Designing a minibinder against the lipoprotein LptE

The surface this binder covers is a stretch of β-sheet on LptE, the LPS-assembly lipoprotein of Pseudomonadota. It offers an exposed strand edge, hydrophobic and aromatic side chains, and charges of both signs. The binder has 67 residues and is mostly helical, with a short strand near its N-terminus. All structures and binding effects described here are computed, and none has been measured.

Target sequence: MAKVRTESSHSAALSRRAFIAAGAAGLFTLSGCGWHLRGRQTLPFSTLYIAMGENSLIAATIRRNIEAQTNVKVVKVRDEAEAIFEFLGQNRGTAVLAYNSEGRGRIYSLRLTNTFRVVAQNGNEILPATQIYATRELIKDESDYNGIANEERLLYEEMQQVLIHQMVARMAHISEEQFRLATETKK

Starting binder: EWTLFIVEAAKEEYRELGVLPEESFRFYARHLRRFARSGSPRTRRMARRSLRDLEAFREEVQEAARQ

In silico complex, binder last:
């Protein structure tokens, strides 16, 4: 019965108890140290300037994620940065996917599209102008009329968070070759 | 019960953007498969036809991109 506790699953075999405790305990104590290295990316540059307004929530979110996921620090002065993030624009799109045969209910596709690039100090593109998007479904029914505007707003806010994380991910995978080509080419 | 415009929406996205990413095809196909499983008999037939049309359009887009 002590083995039931040490192998509390013949499926899991072993659990814990005193059986072989010295050996098993030693193995368990070594297993906790590797996780913090898996998520960080080492980029070929150390400083980024985010060319967005001082109070931009998008910029603040990009900064937090870049600094958490990479070696890069966001700087407040453009001339101090090796790379410059430029937000080129955002566009919202809507399409009808279906409507009820009575004409009172509709299903829409909502799309949010961001366009951005990353440039070096010389103006050359490290990442070329890149378009990314997210899509969501909105169901409009007259029984939900009062809540529809709030739901649409929340869906666009959710899509914006997705796109911010995608922009961060694209920057986090900038290669040394991309950076070298942009910074070593005079024109 | 439902009248579907999903293939038309995919074609309009392509006309507007000049590309149609695989994520968009998956989004449209997912909606069509949902209707094919749980719509009225008429809507299910329309959804199955629309899935075939969507796949044909996907192939057209992929062929155009190789040029």

The binder's strand pairs with the target's backbone from Leu97 to Ser101, while its first two helices reach the target's Arg111, Tyr133 and Glu137. Each variant is made from the baseline, the best design so far, and compared with it.

What does E1D do at the binder's N-terminus? It is predicted to stabilize the complex and becomes the baseline. Aspartate keeps glutamate's charge on a shorter side chain, and both make the same backbone hydrogen bonds with the target's Ser101, so the contacts do not explain the gain.

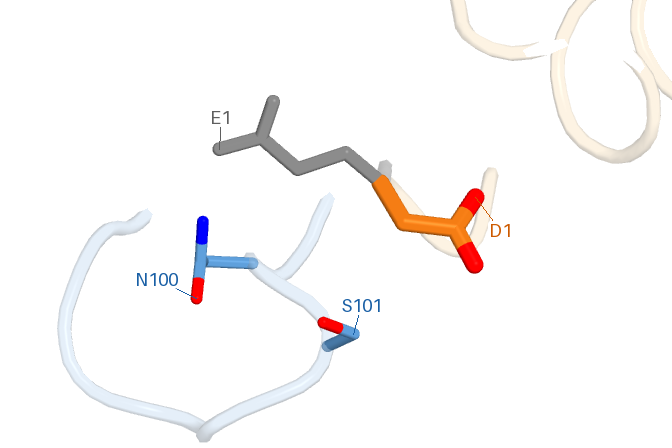
E1D near the target's Asn100 and Ser101, with the old side chain gray, the new one orange and target residues blue. Here and below, any dashes link polar atoms that lie close in one sampled model; a bond that most other predictions lack is treated as absent in the text.

How does F5L fare, in the loop after the binder's strand? It scores far below the baseline, with no reliable placement on the target. Phe5 hydrogen-bonds through its backbone to the target's Leu97 and rests against Tyr99. Leucine could make the same bond, so the missing ring probably matters.

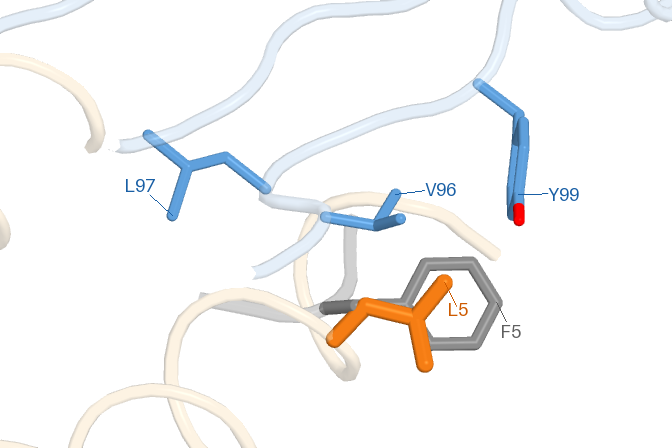
F5L overlaid on the earlier pose, with the target's Val96, Leu97 and Tyr99.

What about T3H, within the strand? This variant scores above the baseline and replaces it. Histidine preserves threonine's backbone hydrogen bond to the target's Tyr99 and adds contact with Ser101. The larger side chain may help by covering more of the strand's end.

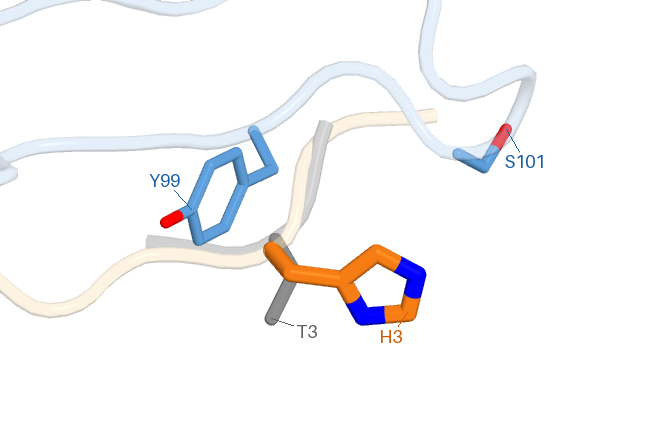
T3H beside the target's Tyr99 and Ser101.

What follows from I6T, in the first helix? The mutation is predicted to destabilize the complex greatly. Ile6 sits against the target's Leu97, which threonine hardly reaches, and the binder's Leu17 also loses contact with the target's Tyr133. A smaller, polar side chain seems a poor partner for that leucine.

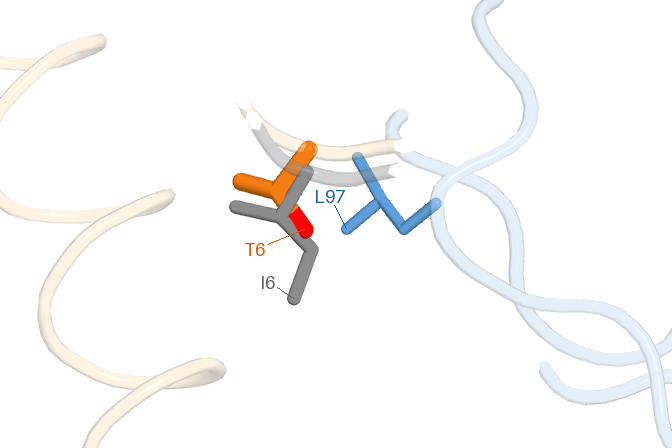
I6T beside the target's Leu97.

How do F5Y, E13K and R34K behave together? They score far below the baseline and yield no dependable pose. Previously, the binder's Phe5 touched the target's Val96, Leu97 and Tyr99, while Glu13 and Arg34 formed salt bridges with the target's Arg111 and Glu137. Putting lysine opposite Arg111 could cause repulsion, though the three effects cannot be separated.

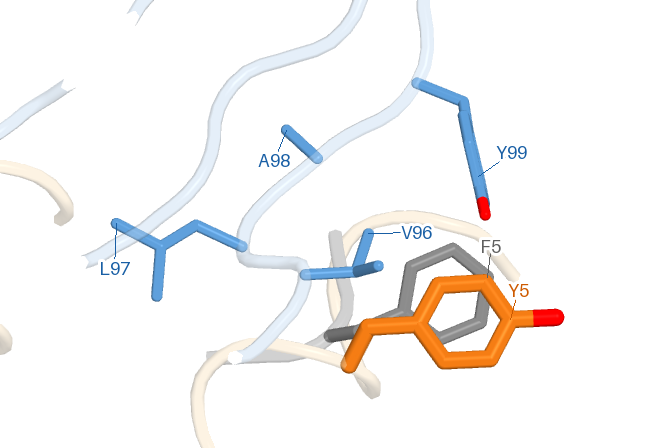
F5Y overlaid on the earlier pose, with the target's Val96, Leu97, Ala98 and Tyr99.

What happens with L17N and T43D, in the first and third helices? The pair is predicted to destabilize the complex. The binder's Leu17 lies against the target's Tyr133, whereas asparagine only grazes it and Arg111. The binder's Phe27 also loses touch with the target's Glu137. Position 43 has no consistent contact either way, so lost packing at 17 is the likelier, though unproven, cause.

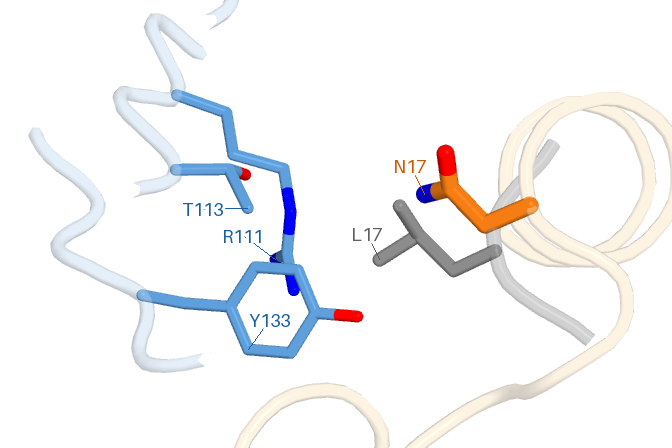
L17N among the target's Arg111, Thr113 and Tyr133.

And L20F, H31I and S38R together? The variant scores above the baseline, and all three mutations are carried forward. In the second helix, Ile31 retains contact with the target's Glu137 but gives up histidine's hydrogen bond to it and its contact with Leu97. Positions 20 and 38 make no lasting target contact before or after.

Elsewhere, the binder's Glu13 gains packing and a hydrogen bond with the target's Tyr133, Leu17 reaches the target's Arg111, and Phe5 leaves the target's Val96. The first helix may sit better, but no single mutation can take the credit.

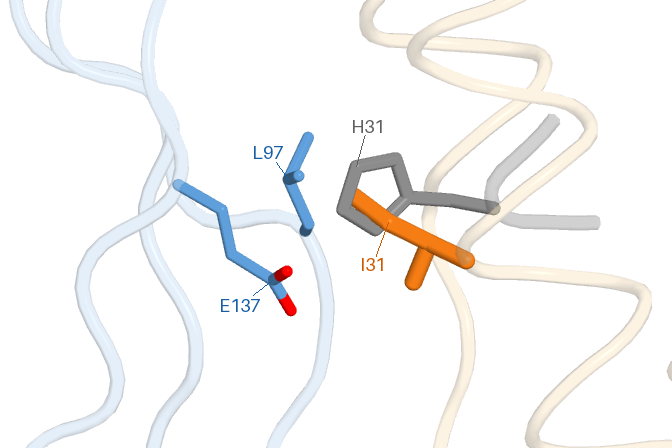
H31I with the target's Leu97 and Glu137.

What is the effect of F27A, in the second helix? A large destabilization of the complex is predicted. The binder's Phe27 spans the target's Leu97, Ser109, Thr135, Arg136 and Glu137, while alanine merely brushes Glu137. The ring appears to be an anchor across the sheet that a methyl group cannot replace.

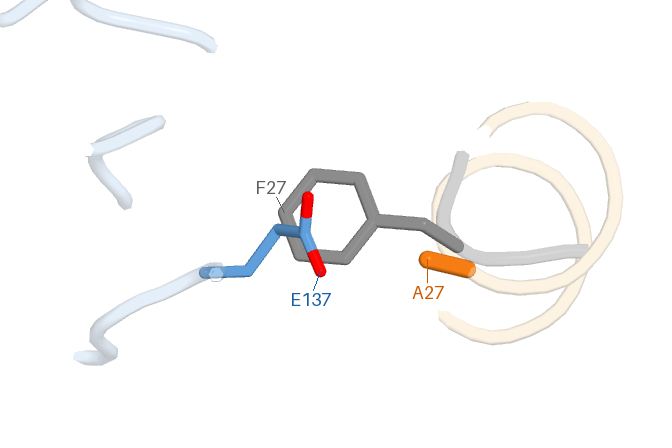
F27A near the target's Glu137, with the old binder overlaid on the new pose.

Where does E13F leave the design? It scores far below the baseline. Phenylalanine lies against the target's Arg111, Tyr133 and Thr135, but cannot reproduce glutamate's salt bridge to Arg111 or hydrogen bond to Tyr133. The binder's Ser24 also loses its bond to Tyr133, and Phe27 loses the target's Ser109 and Thr135. Added bulk evidently does not make up for those interactions.

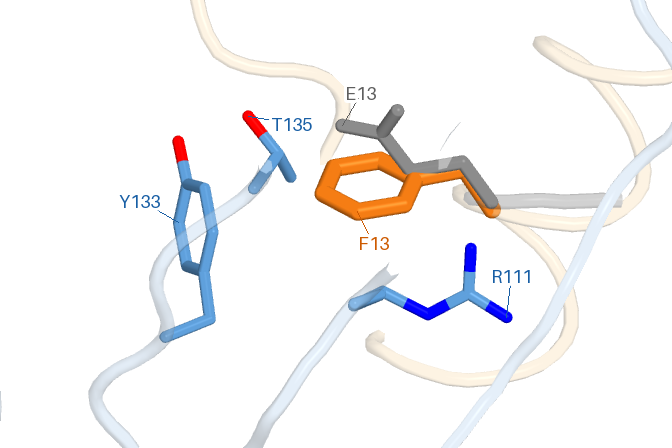
E13F with the target's Arg111, Tyr133 and Thr135, the old binder overlaid on the new pose.

What does F35V bring, further along the second helix? It is predicted to destabilize the complex severely, leaving the binder's position uncertain. Phe35 covers the target's hydrophobic Ala98 and Ile107. Valine is probably too short to do so, and its branched shape also suits helices less well.

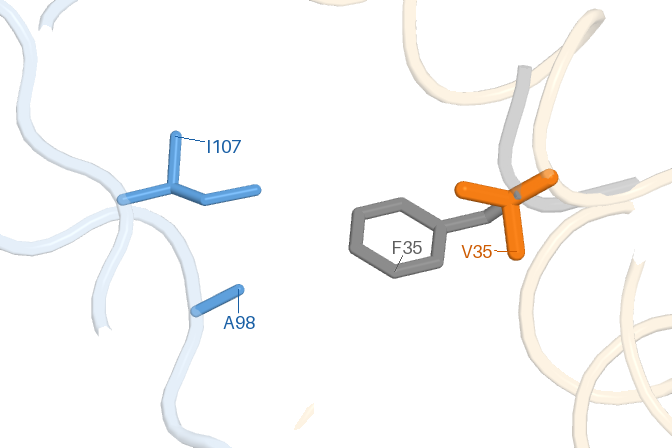
F35V overlaid on the earlier pose, with the target's Ala98 and Ile107.

How do L17D, I31V and R34L compare? Together they score far below the baseline, without a trustworthy pose. The binder's Leu17 had packed against the target's Arg111 and Tyr133, with a backbone hydrogen bond to Gln131, while Ile31 and Arg34 met the target's Glu137. Two hydrophobic side chains shrink or turn charged, and a salt bridge becomes impossible; any of these could contribute.

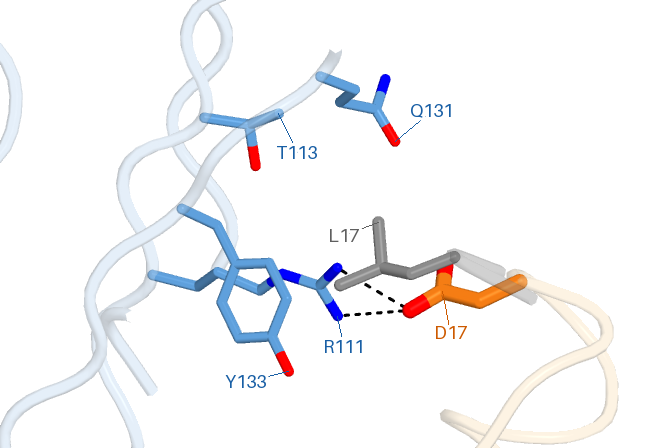
L17D among the target's Arg111, Thr113, Gln131 and Tyr133.

What comes of S24E, in the second helix? It scores about level with the baseline, which stays in place. Serine hydrogen-bonds to the target's Tyr133, whereas the longer glutamate leans on that ring and bonds to Thr135. The exchange looks roughly even.

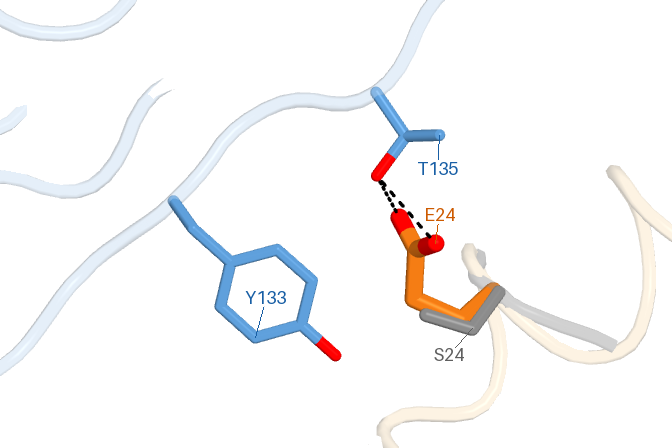
S24E beside the target's Tyr133 and Thr135.

What about L4D in the strand with A9R in the first helix? The pair is predicted to destabilize the complex heavily, and no convincing pose emerges. The binder's Leu4 only skims the target's Leu97 and Ala98, and Ala9 only skims Leu97, so lost contacts explain little. Charges may be unwelcome beside this hydrophobic patch, or may disturb the binder's fold.

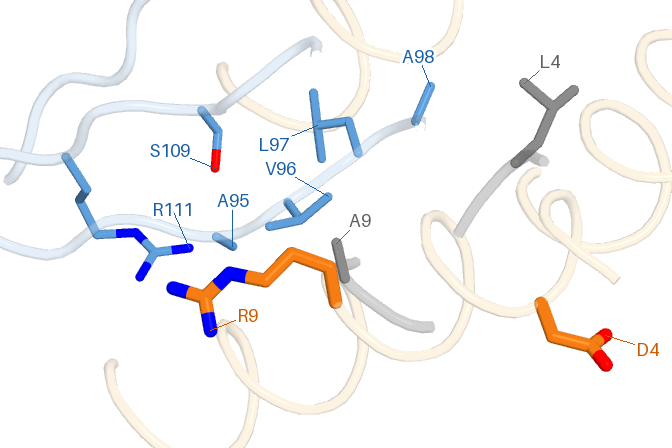
L4D and A9R overlaid on the earlier pose, near the target's Leu97, Ala98, Ser109 and Arg111.

How does L17Y fare alongside R34K? This variant scores above the baseline and takes its place. Tyr17 keeps leucine's packing on the target's Arg111 and Tyr133, extends it to Thr113 and Gln131, and hydrogen-bonds to Thr113 instead of Gln131. Lys34 maintains the salt bridge with the target's Glu137.

The binder's Tyr28 gains a hydrogen bond to the target's Arg111, although Glu16 loses its salt bridge there, and the binder's Pro21 and Ser24 lose their contacts with Tyr133. Tyrosine's wider reach plausibly helps, but it is not tested alone.

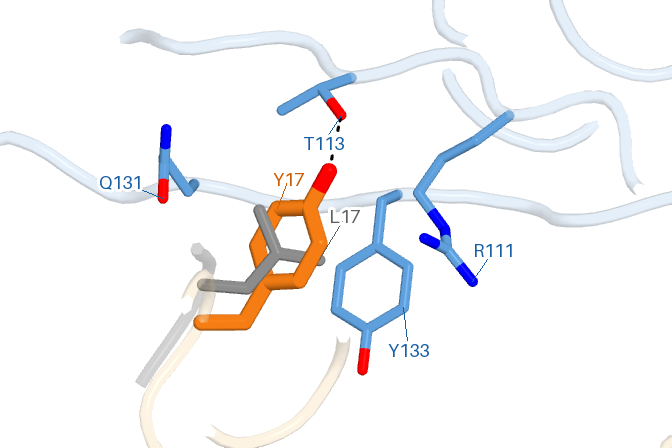
L17Y among the target's Arg111, Thr113, Gln131 and Tyr133.

What results from W2Y, H3A and I31E? They score far below the baseline, with no well-defined pose. The binder's Trp2 had covered the target's Ala98, Tyr99 and Asn100, His3 had touched Tyr99 and Ser101, and Ile31 had rested on Glu137. Smaller strand side chains may cover less, and glutamate may repel Glu137, but their shares are unknown.

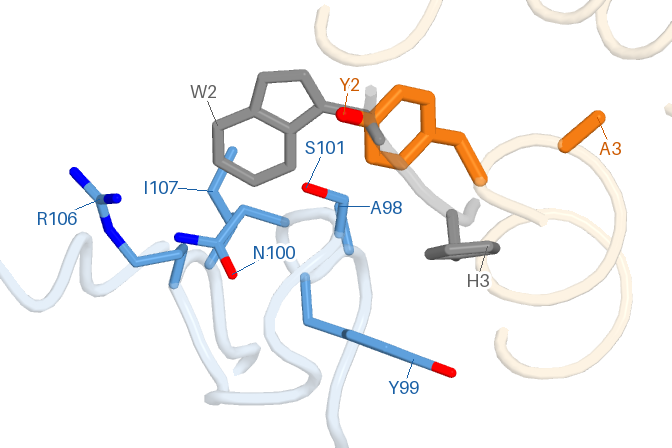
W2Y and H3A overlaid on the earlier pose, near the target's Ala98, Tyr99, Asn100 and Ser101.

The best design overall carries E1D, T3H, L17Y, L20F, H31I, R34K and S38R. It scores far above the starting binder, and its interface is predicted with confidence.

Final binder: DWHLFIVEAAKEEYREYGVFPEESFRFYARILRKFARRGSPRTRRMARRSLRDLEAFREEVQEAARQ

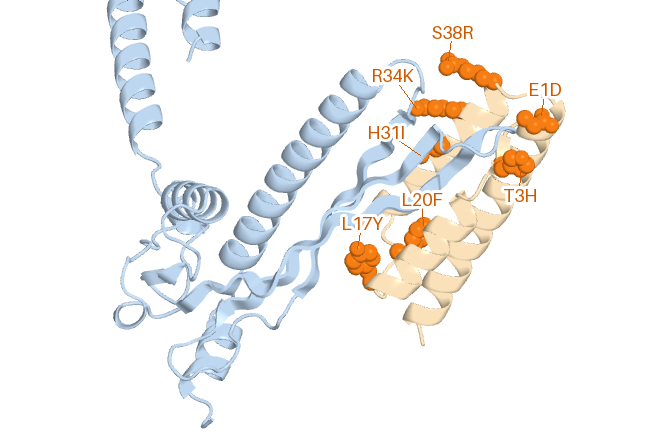
The final complex, with the target pale blue, the binder pale orange and side chains that differ from the start as orange spheres.

So what does this target want from a binder? The predictions favor backbone pairing with the target's Leu97, Tyr99 and Ser101, with aspartate at binder position 1 and histidine at 3. They favor phenylalanine at 5, 27 and 35 and isoleucine at 6, covering the target's Leu97, Tyr99, Ile107 and their neighbors. Glutamate suits position 13, facing the target's Arg111 and Tyr133, while 24 accepts serine or glutamate.

With less certainty, because the evidence comes from combined mutations, they favor tryptophan at 2, tyrosine at 17, and isoleucine at 31 with a positive side chain at 34 near the target's Glu137. They argue against shrinking the hydrophobic anchors or trading Glu13 for bulk and, more tentatively, against small polar residues at 17, charges at 4 and 9, and like charges opposite the target's Arg111 or Glu137.